# Fitting a minibinder to a PadR-like protein

How can a small helical protein grip a surface that mixes aromatic rings, charged arginines and a loop offering little besides backbone and proline? That is the problem posed by this site on a PadR-like family transcriptional regulator from Chloroflexota. Every structure here is a computed model, and every binding outcome is a prediction drawn from such models.

Target: MPRGRGPGRGAGRGGPGHGFRGGACPRRINRFLEPCLLLLLRGDASHGYNLLEALGQFGFAPGSVDASVVYRVLREMEESGWVSSCWDTAGSGPPRRVYTVTADGEGYLAAWVNDLRSTRDELEQFIAAYARQDGDRAGSDTP

Starting binder: SEEEEYEKYRYDYPEEAEDFIELLLENAKNLSEEDRRKLKEIYERIKETGELSKEDMLELLRIWRRIKAQ

On the target, helices supply L52, A67, S68 and Y71, strands supply W87, R96 and R97, and a loop runs from T89 to P95. The 70-residue binder meets them with the end of helix 1, the following loop, and helices 2 and 4. Each variant is compared with the baseline, the best design so far.

## 1. D12→S and D19→K

This variant scores far below the starting binder. Binder loop residue D12 only grazes the target, but D19 in helix 2 hydrogen-bonds to target Y71 and forms a salt bridge with R97. Lysine would put like charges together, a plausible cause, though the variant yields no reliable pose to inspect.

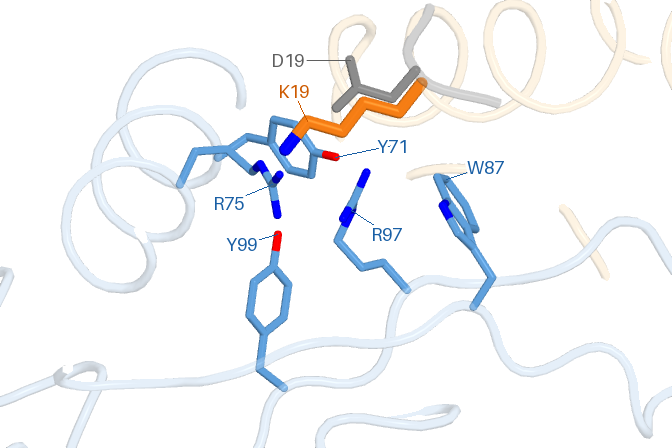
D19→K laid onto the starting pose near target Y71, W87 and R97, with the old side chain gray, the new one orange and target residues blue. Here and below, any dashes link polar atoms that lie close in one sampled model; only those that persist from model to model count as bonds in the text.

## 2. Y13→L and L23→V

The ranking is essentially unchanged, so the baseline stays. In the binder's loop, L13 keeps the tyrosine's contacts with target A67 and Y71 and trades V70 for S68. In helix 2, V23 still reaches target W87. Smaller nonpolar groups seem adequate, even though binder E16 loses its hold on target W87 and R97.

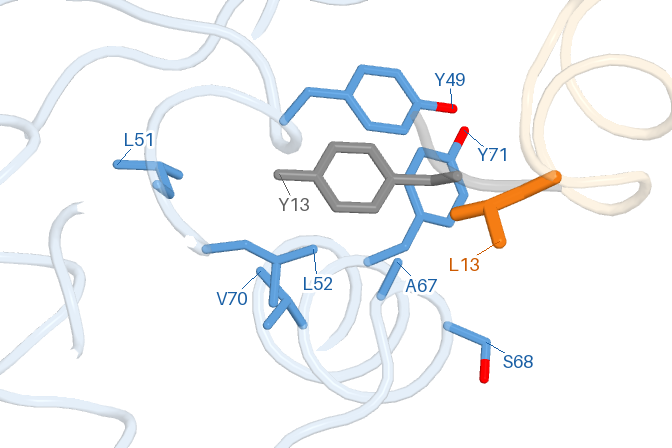
Y13→L beside target A67, S68, V70 and Y71.

## 3. F20→A and L23→Y

The pair ranks higher and becomes the baseline. On binder helix 2, A20 keeps contact with target W87 but gives up P95, while Y23 extends from W87 to T89 and P95. Moving the ring one turn along may fit this surface better, although binder E16 again loses its W87 and R97 contacts.

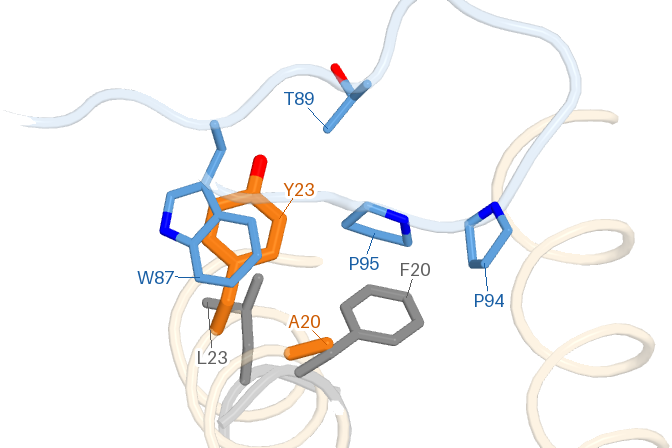
F20→A and L23→Y with target W87, T89 and P95.

## 4. Y11→V and E15→Y

The predicted effect is negative. Binder Y11 lay against target P94 and R96 and hydrogen-bonded to the P95 backbone; valine keeps none of this. In helix 2, Y15 adds target A67 to the glutamate's S68 and Y71 contacts. The pose shifts and binder Y9 leaves target S92 and G93, suggesting that Y11 helps position the binder.

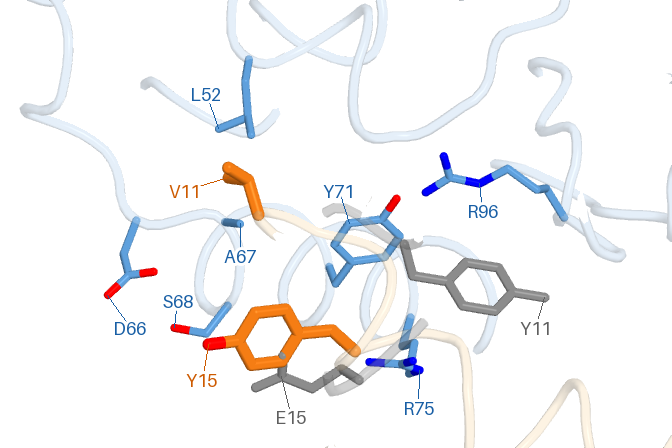
Y11→V and E15→Y among target A67, S68, Y71 and R96.

## 5. Y9→W and Y23→W

This variant scores level with the baseline and is set aside. In binder helix 1, W9 still covers target S92, G93 and P94 but lacks the tyrosine's hydrogen bond to S92. W23 touches the same residues as Y23, and binder K68 gains a bond to the target's T89 backbone. The larger rings bring no evident net benefit.

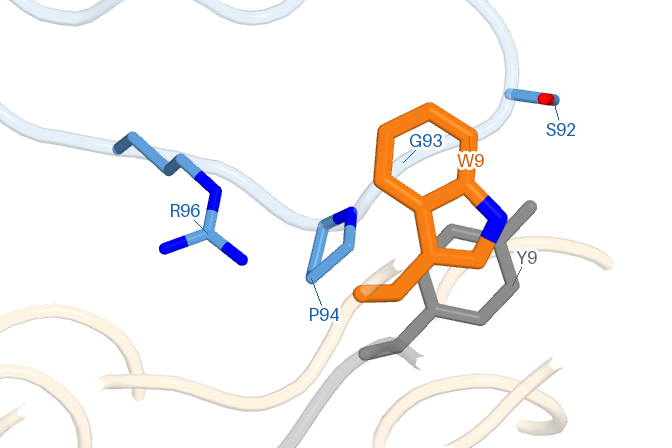
Y9→W along target S92, G93, P94 and R96.

## 6. Y23→F

The predicted effect is neutral, and the baseline keeps Y23. Phenylalanine rests against target W87, T89 and P95 just as tyrosine does. The hydroxyl therefore seems dispensable, as expected for a largely nonpolar contact.

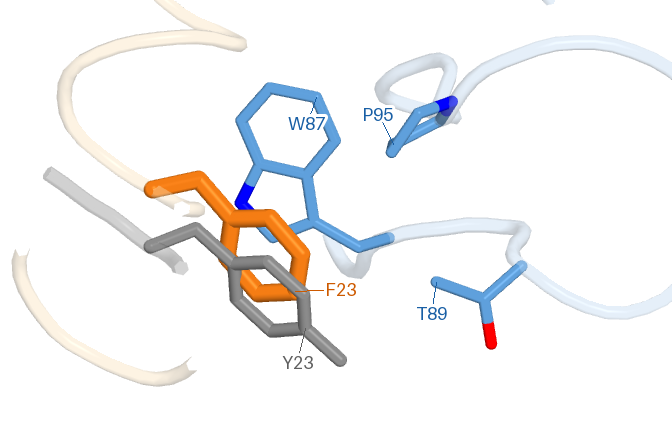
Y23→F against target W87, T89 and P95.

## 7. D12→N and Y23→L

Together these score above the baseline and are carried forward. N12 removes a charge from the binder's loop and only brushes target Y49 and A67. The restored L23 touches target W87 and P95 but not T89. Binder E16 regains target W87 and the R97 backbone, and binder L60 reaches P94, while D19 loses its packing with Y71. The recovered contacts may explain the gain, but neither mutation can be credited alone.

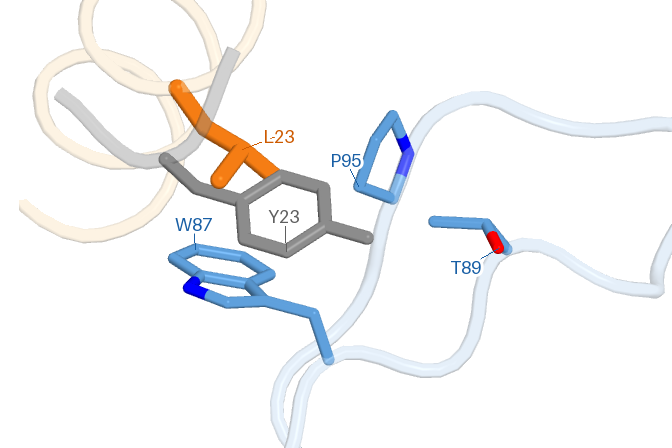
Y23→L near target W87, T89 and P95.

## 8. Y13→A

This single mutation ranks higher, giving a new baseline. The binder's tyrosine touched target L52, A67, V70 and Y71; alanine retains only A67 and Y71. Binder Y11 now also rests against target P95, while L60 leaves P94. A small side chain may let the binder's loop settle more comfortably, despite covering less surface.

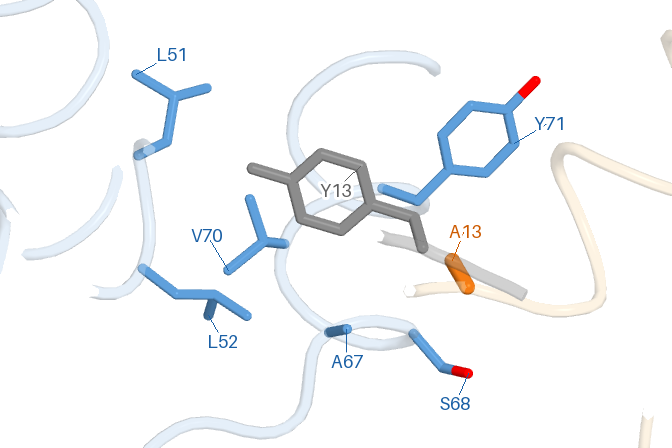
Y13→A facing target L52, A67, V70 and Y71.

## 9. L23→D and W64→Y

The predicted effect is strongly negative. Binder D23 loses target P95 and sets a carboxylate against W87, probably a costly place to shed water. In helix 4, Y64 still covers target G93 to P95, but its hydrogen bond moves from the G93 backbone to that of T89. Binder L61 also loses target P94, and either mutation could contribute.

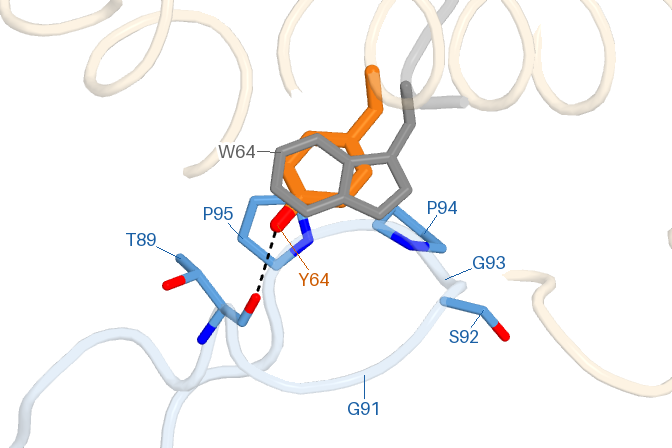
W64→Y beside target T89, G93, P94 and P95.

## 10. K8→D and E16→M

This variant ranks far lower. Position 8 in binder helix 1 only skims target R96 with either residue. M16 keeps target Y71 but loses W87 and the glutamate's hydrogen bond to the R97 backbone, which methionine cannot readily replace. Variants 2 and 3 lost these contacts without falling, so their loss is an incomplete explanation.

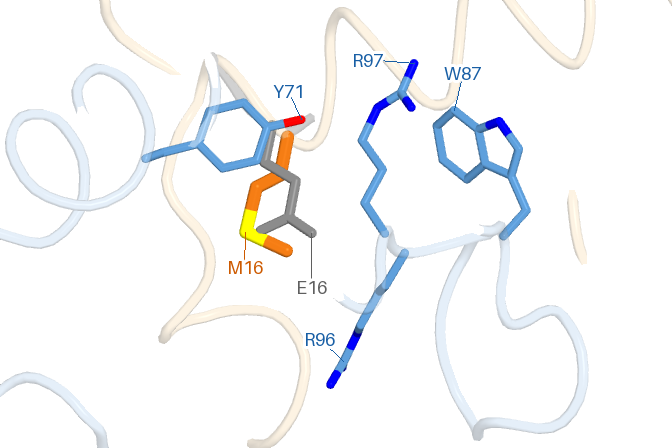
E16→M among target Y71, W87, R96 and R97.

## 11. Y9→I and R10→E

The pair scores far below the baseline. Binder I9 touches only target G93, giving up S92 and P94, and both positions lose their backbone hydrogen bonds to target R96. Binder E16 gains a salt bridge with R96, but this apparently cannot make up for loosening the end of helix 1 and the adjoining loop.

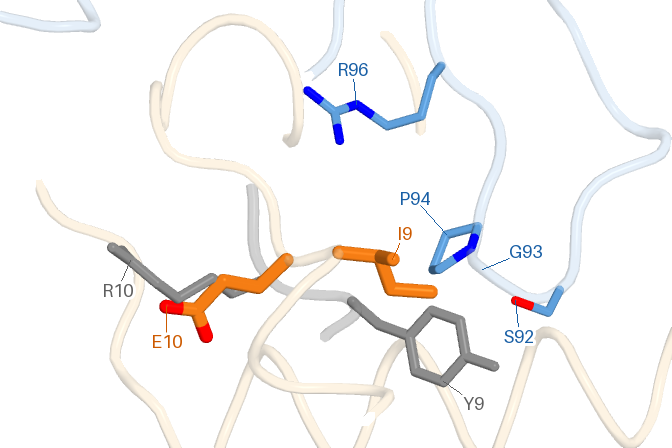
Y9→I and R10→E by target S92, G93, P94 and R96.

## 12. A13→Q and K68→N

These mutations rank much lower. Binder Q13 touches target A67 and Y71 as alanine did, but brings a polar amide. In helix 4, the shorter N68 loses the lysine's bond to the target's T89 backbone, and binder E15 loses its bond to target S68. The missing bonds or the amide's fit could be responsible.

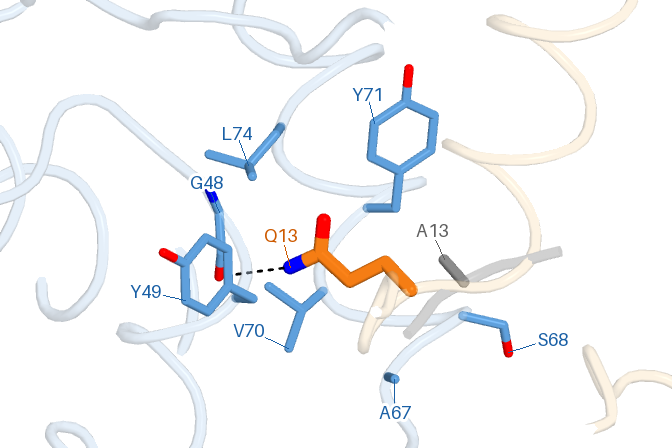
A13→Q near target A67, S68, V70 and Y71.

## 13. A20→R and L23→Y

A large negative effect is predicted. Binder R20 reaches beyond target W87 to P94 and P95, hydrogen-bonding to the P95 backbone, and Y23 adds T89. However, binder Y9 loses its hold on target S92 and R96. Since Y23 was tolerated alongside alanine, the long, charged arginine is the likelier culprit.

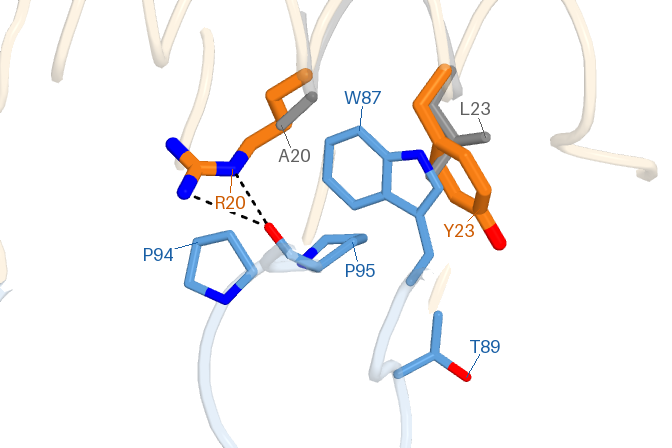
A20→R and L23→Y against target W87, T89, P94 and P95.

## 14. A20→F

Restoring phenylalanine scores far below the baseline. The ring adds target P95 to alanine's W87 contact, but binder L23 loses P95, W64 loses its packing with target G93, and binder K68 loses its bond to T89. This isolated mutation suggests that bulk at position 20 keeps other side chains from seating against the target's loop.

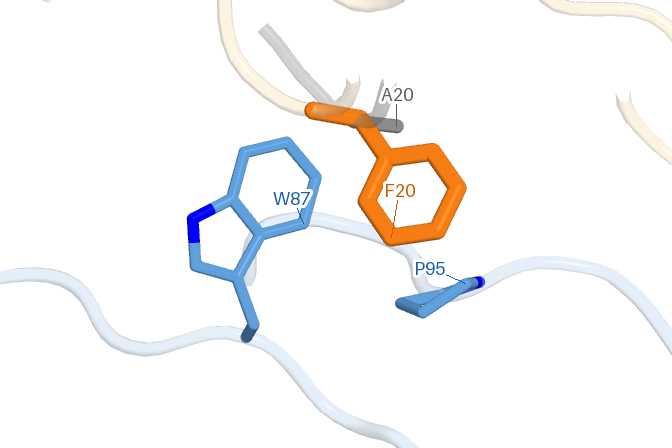
A20→F next to target W87 and P95.

## 15. E15→K and W64→D

This variant ranks alongside the baseline and is not adopted. Binder K15 keeps target Y71 but loses S68. Of the tryptophan's broad contact with the target's loop, D64 retains only P94, and the salt bridge from binder D19 to target R97 also disappears. Binder A20 and L24 now touch target P95, and L60 touches P94, which may compensate.

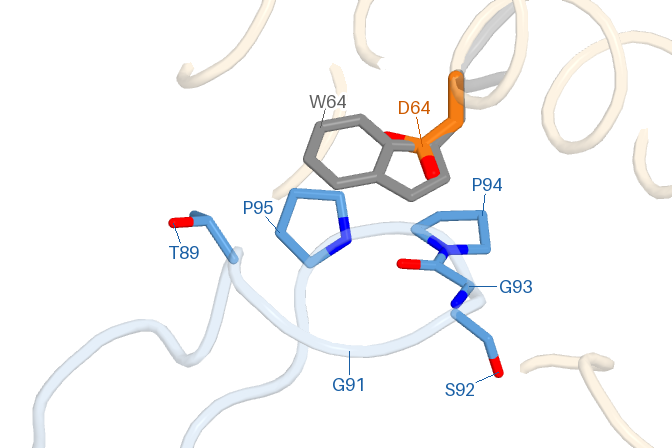
W64→D beside target T89, G93, P94 and P95.

## 16. E15→Q and E16→Y

The predicted effect is large and negative. Binder Q15 preserves the glutamate's contacts, including the hydrogen bond to target S68. Y16 abandons target Y71, W87 and R97 for P94, while binder Y11, A13 and K68 also lose contacts. This points to position 16, though it did not change alone.

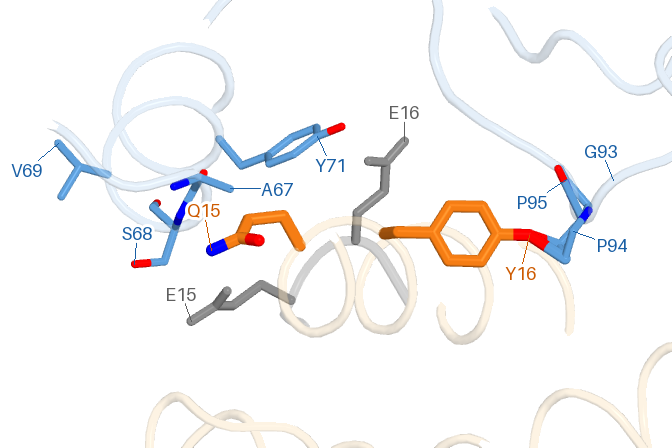
E15→Q and E16→Y with target S68, Y71, P94 and P95.

## What this target wants from a binder

The best design is variant 8, which carries D12→N, Y13→A and F20→A. It ranks far higher than the starting binder, and its interface is predicted with confidence.

Final binder: SEEEEYEKYRYNAPEEAEDAIELLLENAKNLSEEDRRKLKEIYERIKETGELSKEDMLELLRIWRRIKAQ

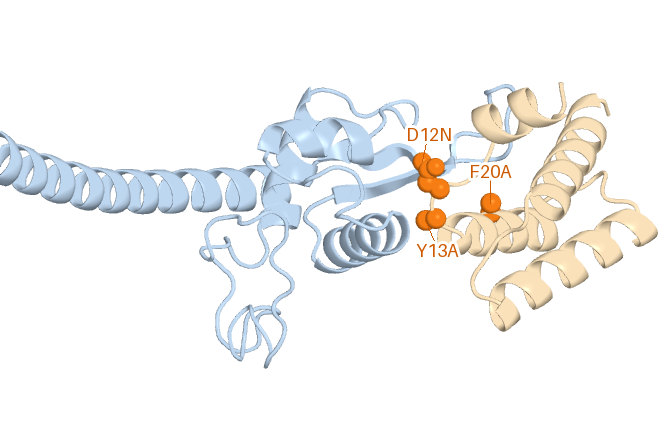
The final complex, with the target pale blue, the binder pale orange and side chains that differ from the start as orange spheres.

The predictions favor aromatic side chains at binder positions 9 and 11 against the target's S92 to R96 stretch, with binder R10 bonding through its backbone to R96. They also favor keeping binder E16 and D19 near target Y71, W87 and R97. These preferences come from paired mutations, so individual contributions remain uncertain.

The clearest predicted preference is for alanine at binder position 13, facing target A67 and Y71, and at position 20, facing W87. Position 23 accepts various hydrophobic side chains, with leucine in the best design. Binder M57, L61, W64 and K68 meet the target's loop from helix 4, although W64 and E15 could be replaced together without a predicted penalty.

The models argue against bulk at binder position 20 and, less directly, against a positive charge at 19, a negative charge at 23, or losing the ring at 9 or 11. An added contact is worth little if it displaces others.